The target is a bacterial MOSC domain-containing protein.

Target sequence: MAAKHLTTAELESGLPEIRQSPNNDGELQLISRRPAIGERDLIETGELDTTQGLVGDDWSTRGQHQTPPRDPKPDAQLTLMNARAAQLVSGSKERWALAGDQLYVDFDIGRDNLPIGSRVQIGDAIVEVTAEPHPGCKKFVERFGMDAMTFVNSEEGKQMCLRGINTKIVQSGAIRVGDKINKA

Starting minibinder: QKLTNEERIELKKILIEFLMEMEEDGATKEEIFKVIKKIKEEIPDFPDLYYLLYHIFIEDDDDDDDN

Predicted starting complex, target first:
Amino acid sequence: MAAKHLTTAELESGLPEIRQSPNNDGELQLISRRPAIGERDLIETGELDTTQGLVGDDWSTRGQHQTPPRDPKPDAQLTLMNARAAQLVSGSKERWALAGDQLYVDFDIGRDNLPIGSRVQIGDAIVEVTAEPHPGCKKFVERFGMDAMTFVNSEEGKQMCLRGINTKIVQSGAIRVGDKINKA
Amino acid sequence: QKLTNEERIELKKILIEFLMEMEEDGATKEEIFKVIKKIKEEIPDFPDLYYLLYHIFIEDDDDDDDN
């Protein structure tokens, strides 16, 4: 089933809804693990670990596929994407995880609300926003279209972090879909 | 002389599509990088374009779904 890719105008019309995302007291709405390249495992309960990242995700091992092999990037340990942005670019919740992020959150993750170095508690875990860039990849274009790629990488899209943000886990803990997200 | 916001968006789309086609046709990262450098030289007042193209085609790992 082919998903319709939105035009720039249609995407821009969705910005007001995204801007209504909670700036605190938000919600974890989807957890996606990547057990291997191209694979997605949607889970209801997960473990965030300061060393392993999202347990069962390939973050700690995926550099082993590189030539030459590379160590995992500490500042790219765990990505968050705004759930309303994911819904807008993807059209349906079953397609959110095609973006490739691990956590989809109903929370304003933009630079004004969560500047680099900010911490948030998600369930029993705490994560810290890092400076690692997250502009997306060629597969994002294939999955959601060119207009979505330029939309999330517009000046406004970058300030709102519509593509998502990188974090590192600074306190290990269990997380569950439906957990509250609050600034720490 | 300054590009409008609409022109900037369109140029990003055209150049991303072009470079993706080059890769599909077998261009190496070195060849892609030379084209990106030429784009920077030809459109110096749009550095956001250069940094976006560089990240997507040079810095990003094709084997990584999430980068």
């Amino acid at each position: 089933m082919a998903a319709k890719h939105l035009t720039t105008a249609e995407l821009e019309s969705g910005l007001p809804e995204i801007r209504q995302s909670p700036n605190n007291d938000g919600e974890l709405q989807l957890i996606s693990r990547r057990p291997a390249i191209g694979e997605r495992d949607l889970i209801e309960t997960g473990e965030l670990d300061t060393t392993q990242g999202l347990v069962g995700d390939d973050w700690s091992t995926r550099g082993q596929h590189q030539t030459p092999p590379r160590d995992p990037k500490p500042d790219a340990q765990l990505t968050l994407m705004n759930a309303r942005a994911a819904q807008l670019v993807s059209g349906s919740k079953e397609r959110w995880a095609l973006a490739g992020d691990q956590l989809y959150v109903d929370f304003d993750i933009g630079r004004d609300n969560l500047p680099i170095g900010s911490r948030v508690q998600i369930g029993d875990a705490i994560v810290e926003v890092t400076a690692e860039p997250h502009p997306g990849c060629k597969k994002f274009v294939e999955r959601f279209g060119m207009d979505a790629m330029t939309f999330v990488n517009s000046e406004e899209g970058k300030q709102m972090c519509l593509r998502g943000i990188n974090t590192k886990i600074v306190q290990s803990g269990a997380i569950r879909v439906g957990d509250k997200i609050n600034k720490a | 002389q300054k590009l409008t916001n609409e022109e900037r968006i369109e140029l990003k789309k055209i150049l991303i599509e072009f470079l993706m086609e080059m890769e599909e046709d077998g261009a190496t990262k070195e060849e892609i990088f030379k084209v990106i450098k030429k784009i920077k030289e030809e459109i110096p007042d749009f550095p956001d374009l250069y940094y976006l193209l560089y990240h997507i085609f040079i810095e990003d790992d094709d084997d990584d779904d999430d980068n």

All structures and binding effects described here are computed predictions, not laboratory measurements.

Trial 1 makes four mutations in the starting binder, the initial reference: E17→Q/E23→R/L52→G/D64→E. In helix 1, E17 grazes target M146 and E23 forms a salt bridge with target K138. L52 in helix 3 rests on target N153, and D64 in the C-terminal tail pairs with target R62. The variant ranks far lower, and no reliable pose emerges. Arginine could repel K138, and glycine removes a packing side chain while weakening the helix, but neither effect is isolated.

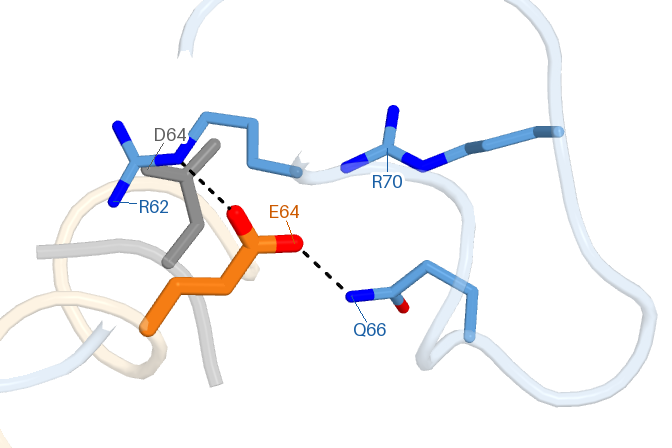
D64→E with target R62, Q66 and R70; in close-ups the old side chain is gray, the new one orange and target residues blue. Each close-up shows one of several predicted models, with close polar atoms joined by dashes; some don't hold up in repeat predictions, and the text doesn't count them.

Trial 2 alters the tail with D61→P/D63→G. D61 forms a salt bridge with target R70, while D63 only brushes target Q66. This design ranks higher and becomes the reference. The backbones of P61 and G63 hydrogen-bond to target K138 and K139, respectively. The backbone of binder D65 also bonds to target R34 and R62, and binder N67 settles against target G100. Proline restricts a chain and glycine permits unusual turns, so together they may give the tail a better path.

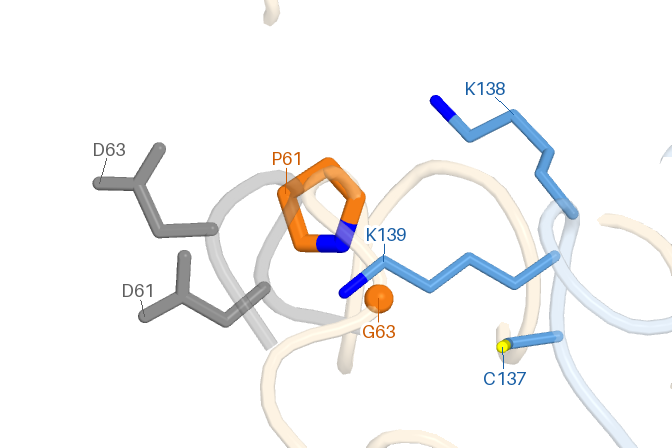
D61→P/D63→G with target C137, K138 and K139, the old binder superimposed on the new pose.

Trial 3 tests E17→R/E23→D, replacing a marginal contact with target M146 and the salt-bridge partner of target K138. The pair ranks lower. R17 now lies against M146 and D23 keeps the bridge, so the contacts do not explain the decline. Aspartate's poorer fit in helices is one possibility.

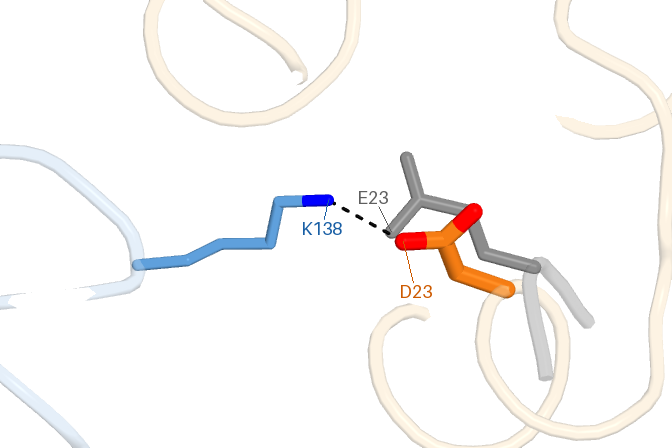
E23→D with target K138.

Trial 4 makes K12→M in helix 1, where the lysine hydrogen-bonds to the backbone of target N153. It ranks higher, and the mutation is carried forward. M12 packs against target T150 and N153. A flexible nonpolar side chain probably covers this helical surface without the cost of stripping water from a charge.

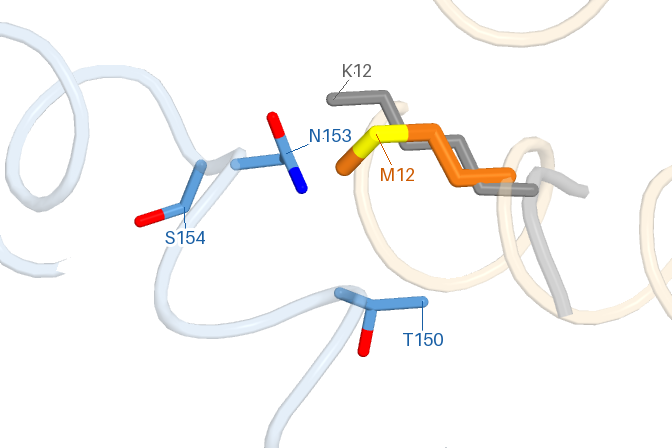
K12→M with target T150, N153 and S154.

Trial 5 takes E17→Q alone, at the fringe of target M146. The ranking is essentially unchanged, and the reference stays. Glutamine makes the same faint contact, suggesting that the charge matters little and that this mutation is unlikely to account for trial 1.

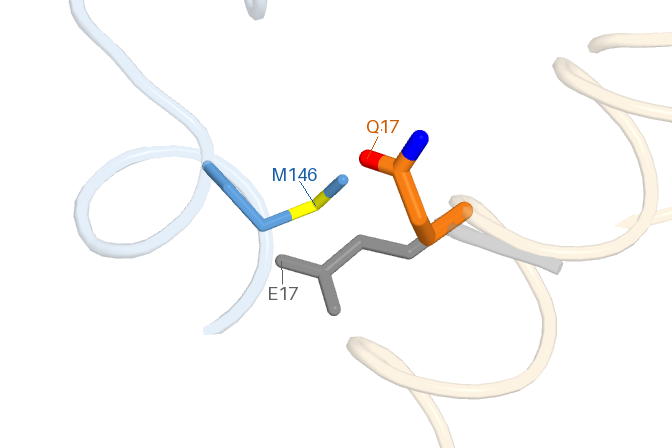
E17→Q with target M146.

Trial 6 combines R8→V/K13→I in helix 1. R8 has no lasting contact with the target, whereas K13 lies against target M146 and forms a salt bridge with target D147. The result ranks far lower. V8 remains out of contact, I13 packs on target M146 and T150, and binder L52 gains a contact with target P135. The missing salt bridge is a plausible cause, though two positions have changed.

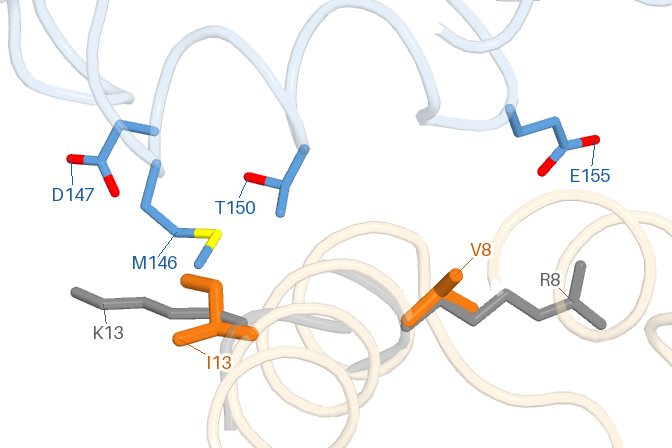
R8→V/K13→I with target M146, D147, T150 and E155.

Trial 7 makes I36→V in helix 2, at a residue with no persistent target contact. It ranks level with the reference and is not kept. Valine is likewise away from the interface, and the fold appears to tolerate losing a methylene group.

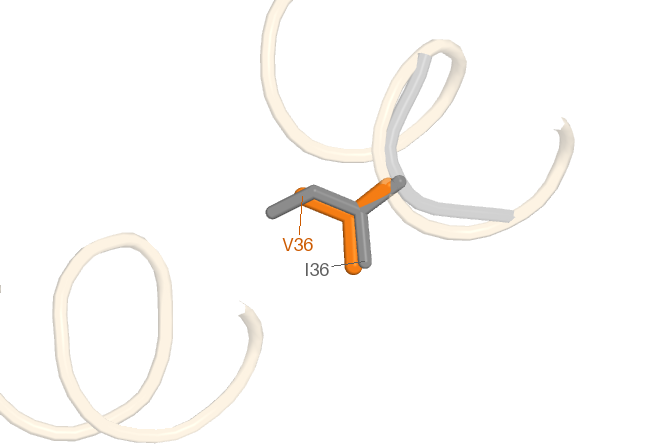
I36→V, with no target residue near enough to be drawn.

Trial 8 isolates K13→I, again replacing the lysine that touches target M146 and D147. On its own, the mutation ranks far lower. Isoleucine packs on target M146 and T150 but cannot pair with D147, and binder I9 loses its contact with target S154. This mutation is enough to account for trial 6. Lysine likely suits the site because its long stem covers the methionine while its charged tip reaches the aspartate.

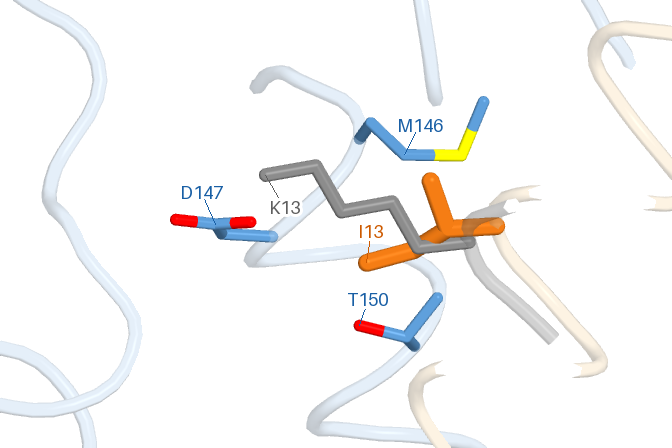
K13→I with target M146, D147 and T150.

Trial 9 shortens the glutamate bordering target M146 with E17→D. The design ranks about the same, so the reference stands. D17 still only skims M146, and a new backbone hydrogen bond between binder N67 and target C137 brings no evident gain. Since position 17 accepts both glutamine and aspartate, it seems peripheral.

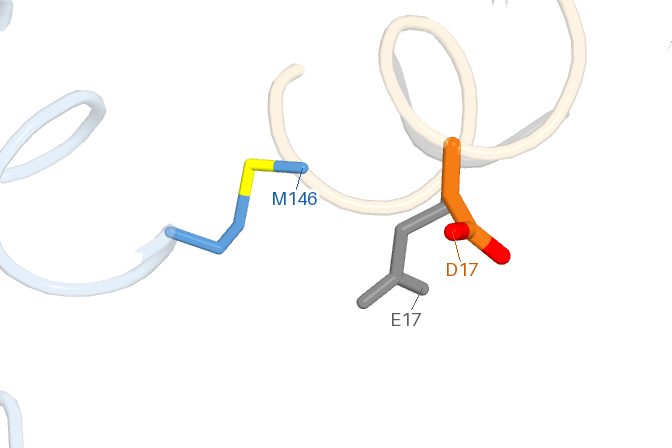
E17→D with target M146.

Trial 10 makes E23→M/I56→V/D65→E/N67→S. E23 pairs with target K138, and I56 in helix 3 packs on target K138 and M149. The backbone of D65 bonds to target R34 and R62, while N67 touches target G100, H134 and R163. The ranking hardly moves, and none of the four is kept.

M23 gives up the salt bridge, and V56 contacts target C137 and K138 but no longer M149. E65 meets target R62 and Q66, and S67 bonds to target C137 and R163. Binder D64 and D66 gain salt bridges to target K139 and R62, respectively, as other tail hydrogen bonds disappear. Gains and losses may cancel, but the E23 bridge is apparently dispensable in this setting.

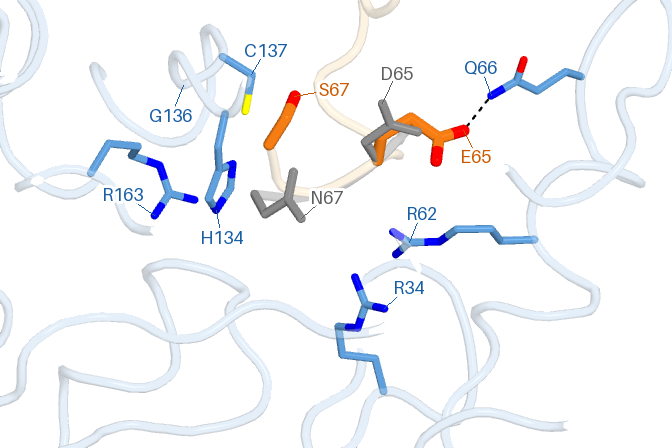
D65→E/N67→S with target R34, R62, Q66, H134, G136, C137 and R163.

Trial 11 tries N5→P/I9→T at the start of helix 1. N5 lightly touches target E155, and I9 rests on target S154. This variant ranks alongside the reference, which is retained. P5 makes no consistent contact and T9 only grazes target T150, suggesting that this end of the helix contributes modestly. Proline is often tolerated in a helix's first turn.

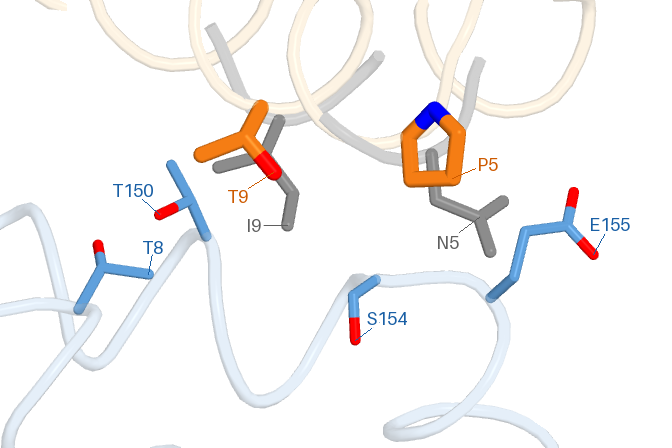
N5→P/I9→T with target T8, T150, S154 and E155.

Trial 12 introduces F57→R/D60→N. F57 in helix 3 packs against target K138, and D60 just reaches target C137. The design ranks far lower and cannot be placed on the target with confidence. Exchanging an aromatic ring for a positive charge beside K138 is the likelier cause, although the loss of the negative charge at position 60 may contribute.

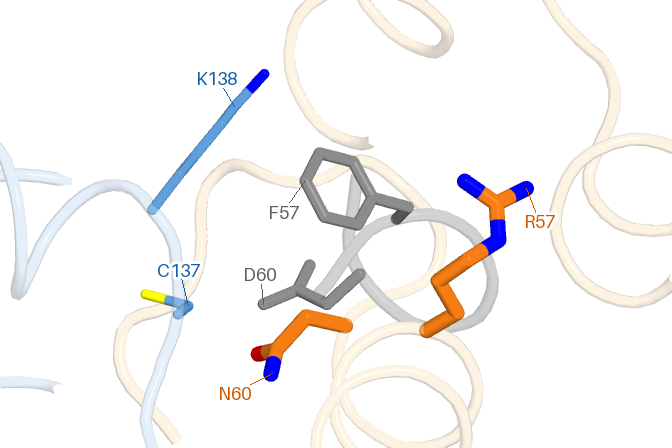
F57→R/D60→N with target C137 and K138.

Trial 13 makes R8→Y/E17→F/I56→A/D65→Q. R8 is largely clear of the target, E17 brushes target M146, I56 packs on target K138 and M149, and D65 bonds through its backbone to target R34 and R62. Together the mutations rank far lower. All four new residues make only glancing contacts. Binder M20 loses its packing on target K138, and binder D66 and N67 lose contacts with target G38 and G100. Alanine may leave a gap at position 56, and the tail may loosen, but the effects cannot be separated.

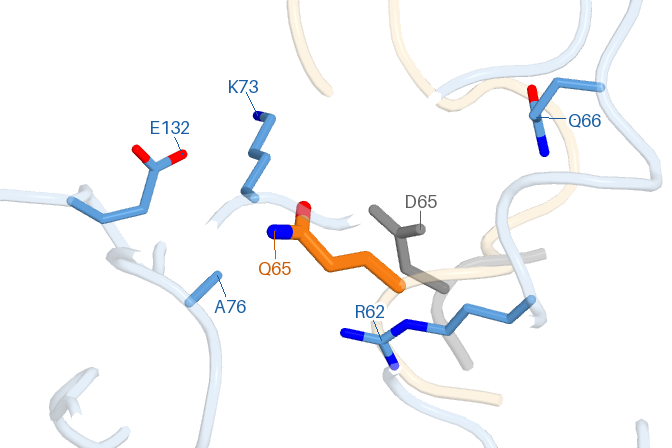
D65→Q with target R62, Q66, K73, A76 and E132.

Trial 14 pairs R8→E/L52→V. R8 has no regular target partner, and L52 lies against target N153. The combination ranks far lower. E8 sits near the like-charged target E155, while V52 still packs on N153. Charge repulsion could be responsible, as could valine's shorter reach and weaker helix preference.

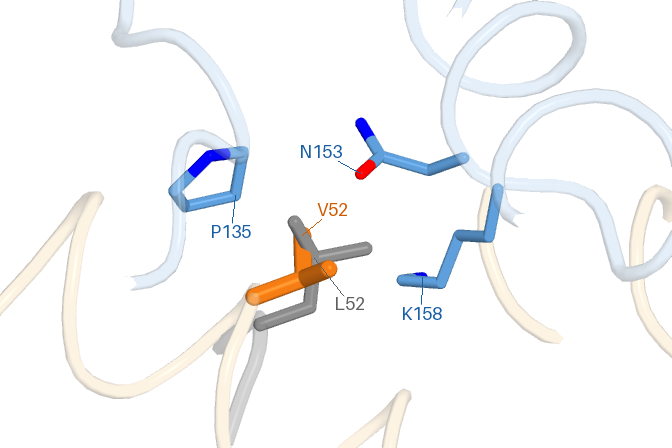
L52→V with target P135, N153 and K158.

Trial 15 makes N5→P/M20→L/I56→M/D60→H. N5 and D60 lightly touch target E155 and C137, respectively. M20 packs on target K138, and I56 on target K138 and M149. The design ranks higher and replaces the reference.

P5 stays peripheral, L20 keeps the K138 contact, M56 adds target C137 to its partners, and H60 packs on target R70. Binder I9, E23 and L52 gain packing on target T150, K138 and P135, respectively, while the backbone hydrogen bonds of binder G63 and D65 are lost. Closer seating of the helices may outweigh these losses, though no single mutation can be credited.

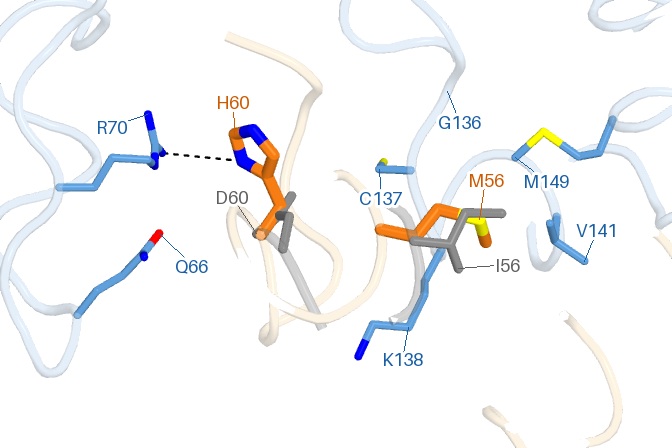
I56→M/D60→H with target Q66, R70, G136, C137, K138, V141 and M149.

This design is the best overall. It carries N5→P/K12→M/M20→L/I56→M/D60→H/D61→P/D63→G, ranks far higher than the start and has a confidently predicted interface.

Final sequence: QKLTPEERIELMKILIEFLLEMEEDGATKEEIFKVIKKIKEEIPDFPDLYYLLYHMFIEHPDGDDDN

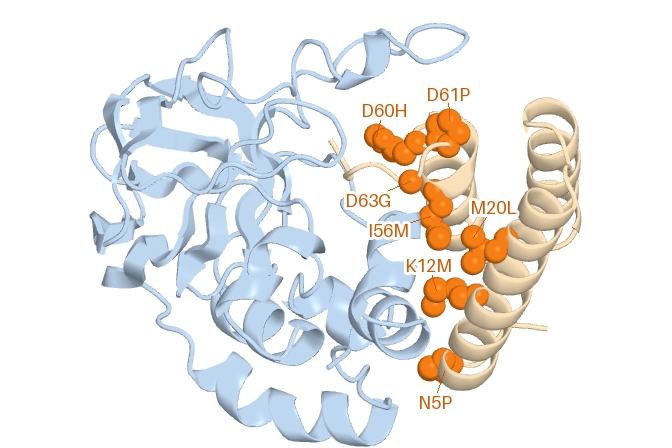
The final complex, with the target pale blue, the binder pale orange and side chains that differ from the start as orange spheres.

The predictions favor nonpolar coverage of the target surface from P135 to N153. Binder M12 against target N153 and I16 against target M146 provide it on one side, while L20, M56 and F57 gather around target K138. Binder Y51, L52 and H55 cover target P135. The clearest single-position evidence supports methionine over lysine at binder position 12 and lysine over isoleucine at 13, although the K13 salt bridge to target D147 is absent from the final model.

Around this core, the models favor complementary charge. Binder E23, D48 and E59 pair with target K138, K158 and K73, respectively. Beyond P61 and G63, the acidic residues D64 to D66 meet target R34, R40, R62 and R163, with partners that shift between designs. Binder positions 5, 9, 17 and 36 tolerate some variation. The predictions argue against isoleucine at 13 and, less directly because these changes come in combinations, against arginine at 23 or 57, glutamate at 8, smaller residues at 52 and alanine at 56.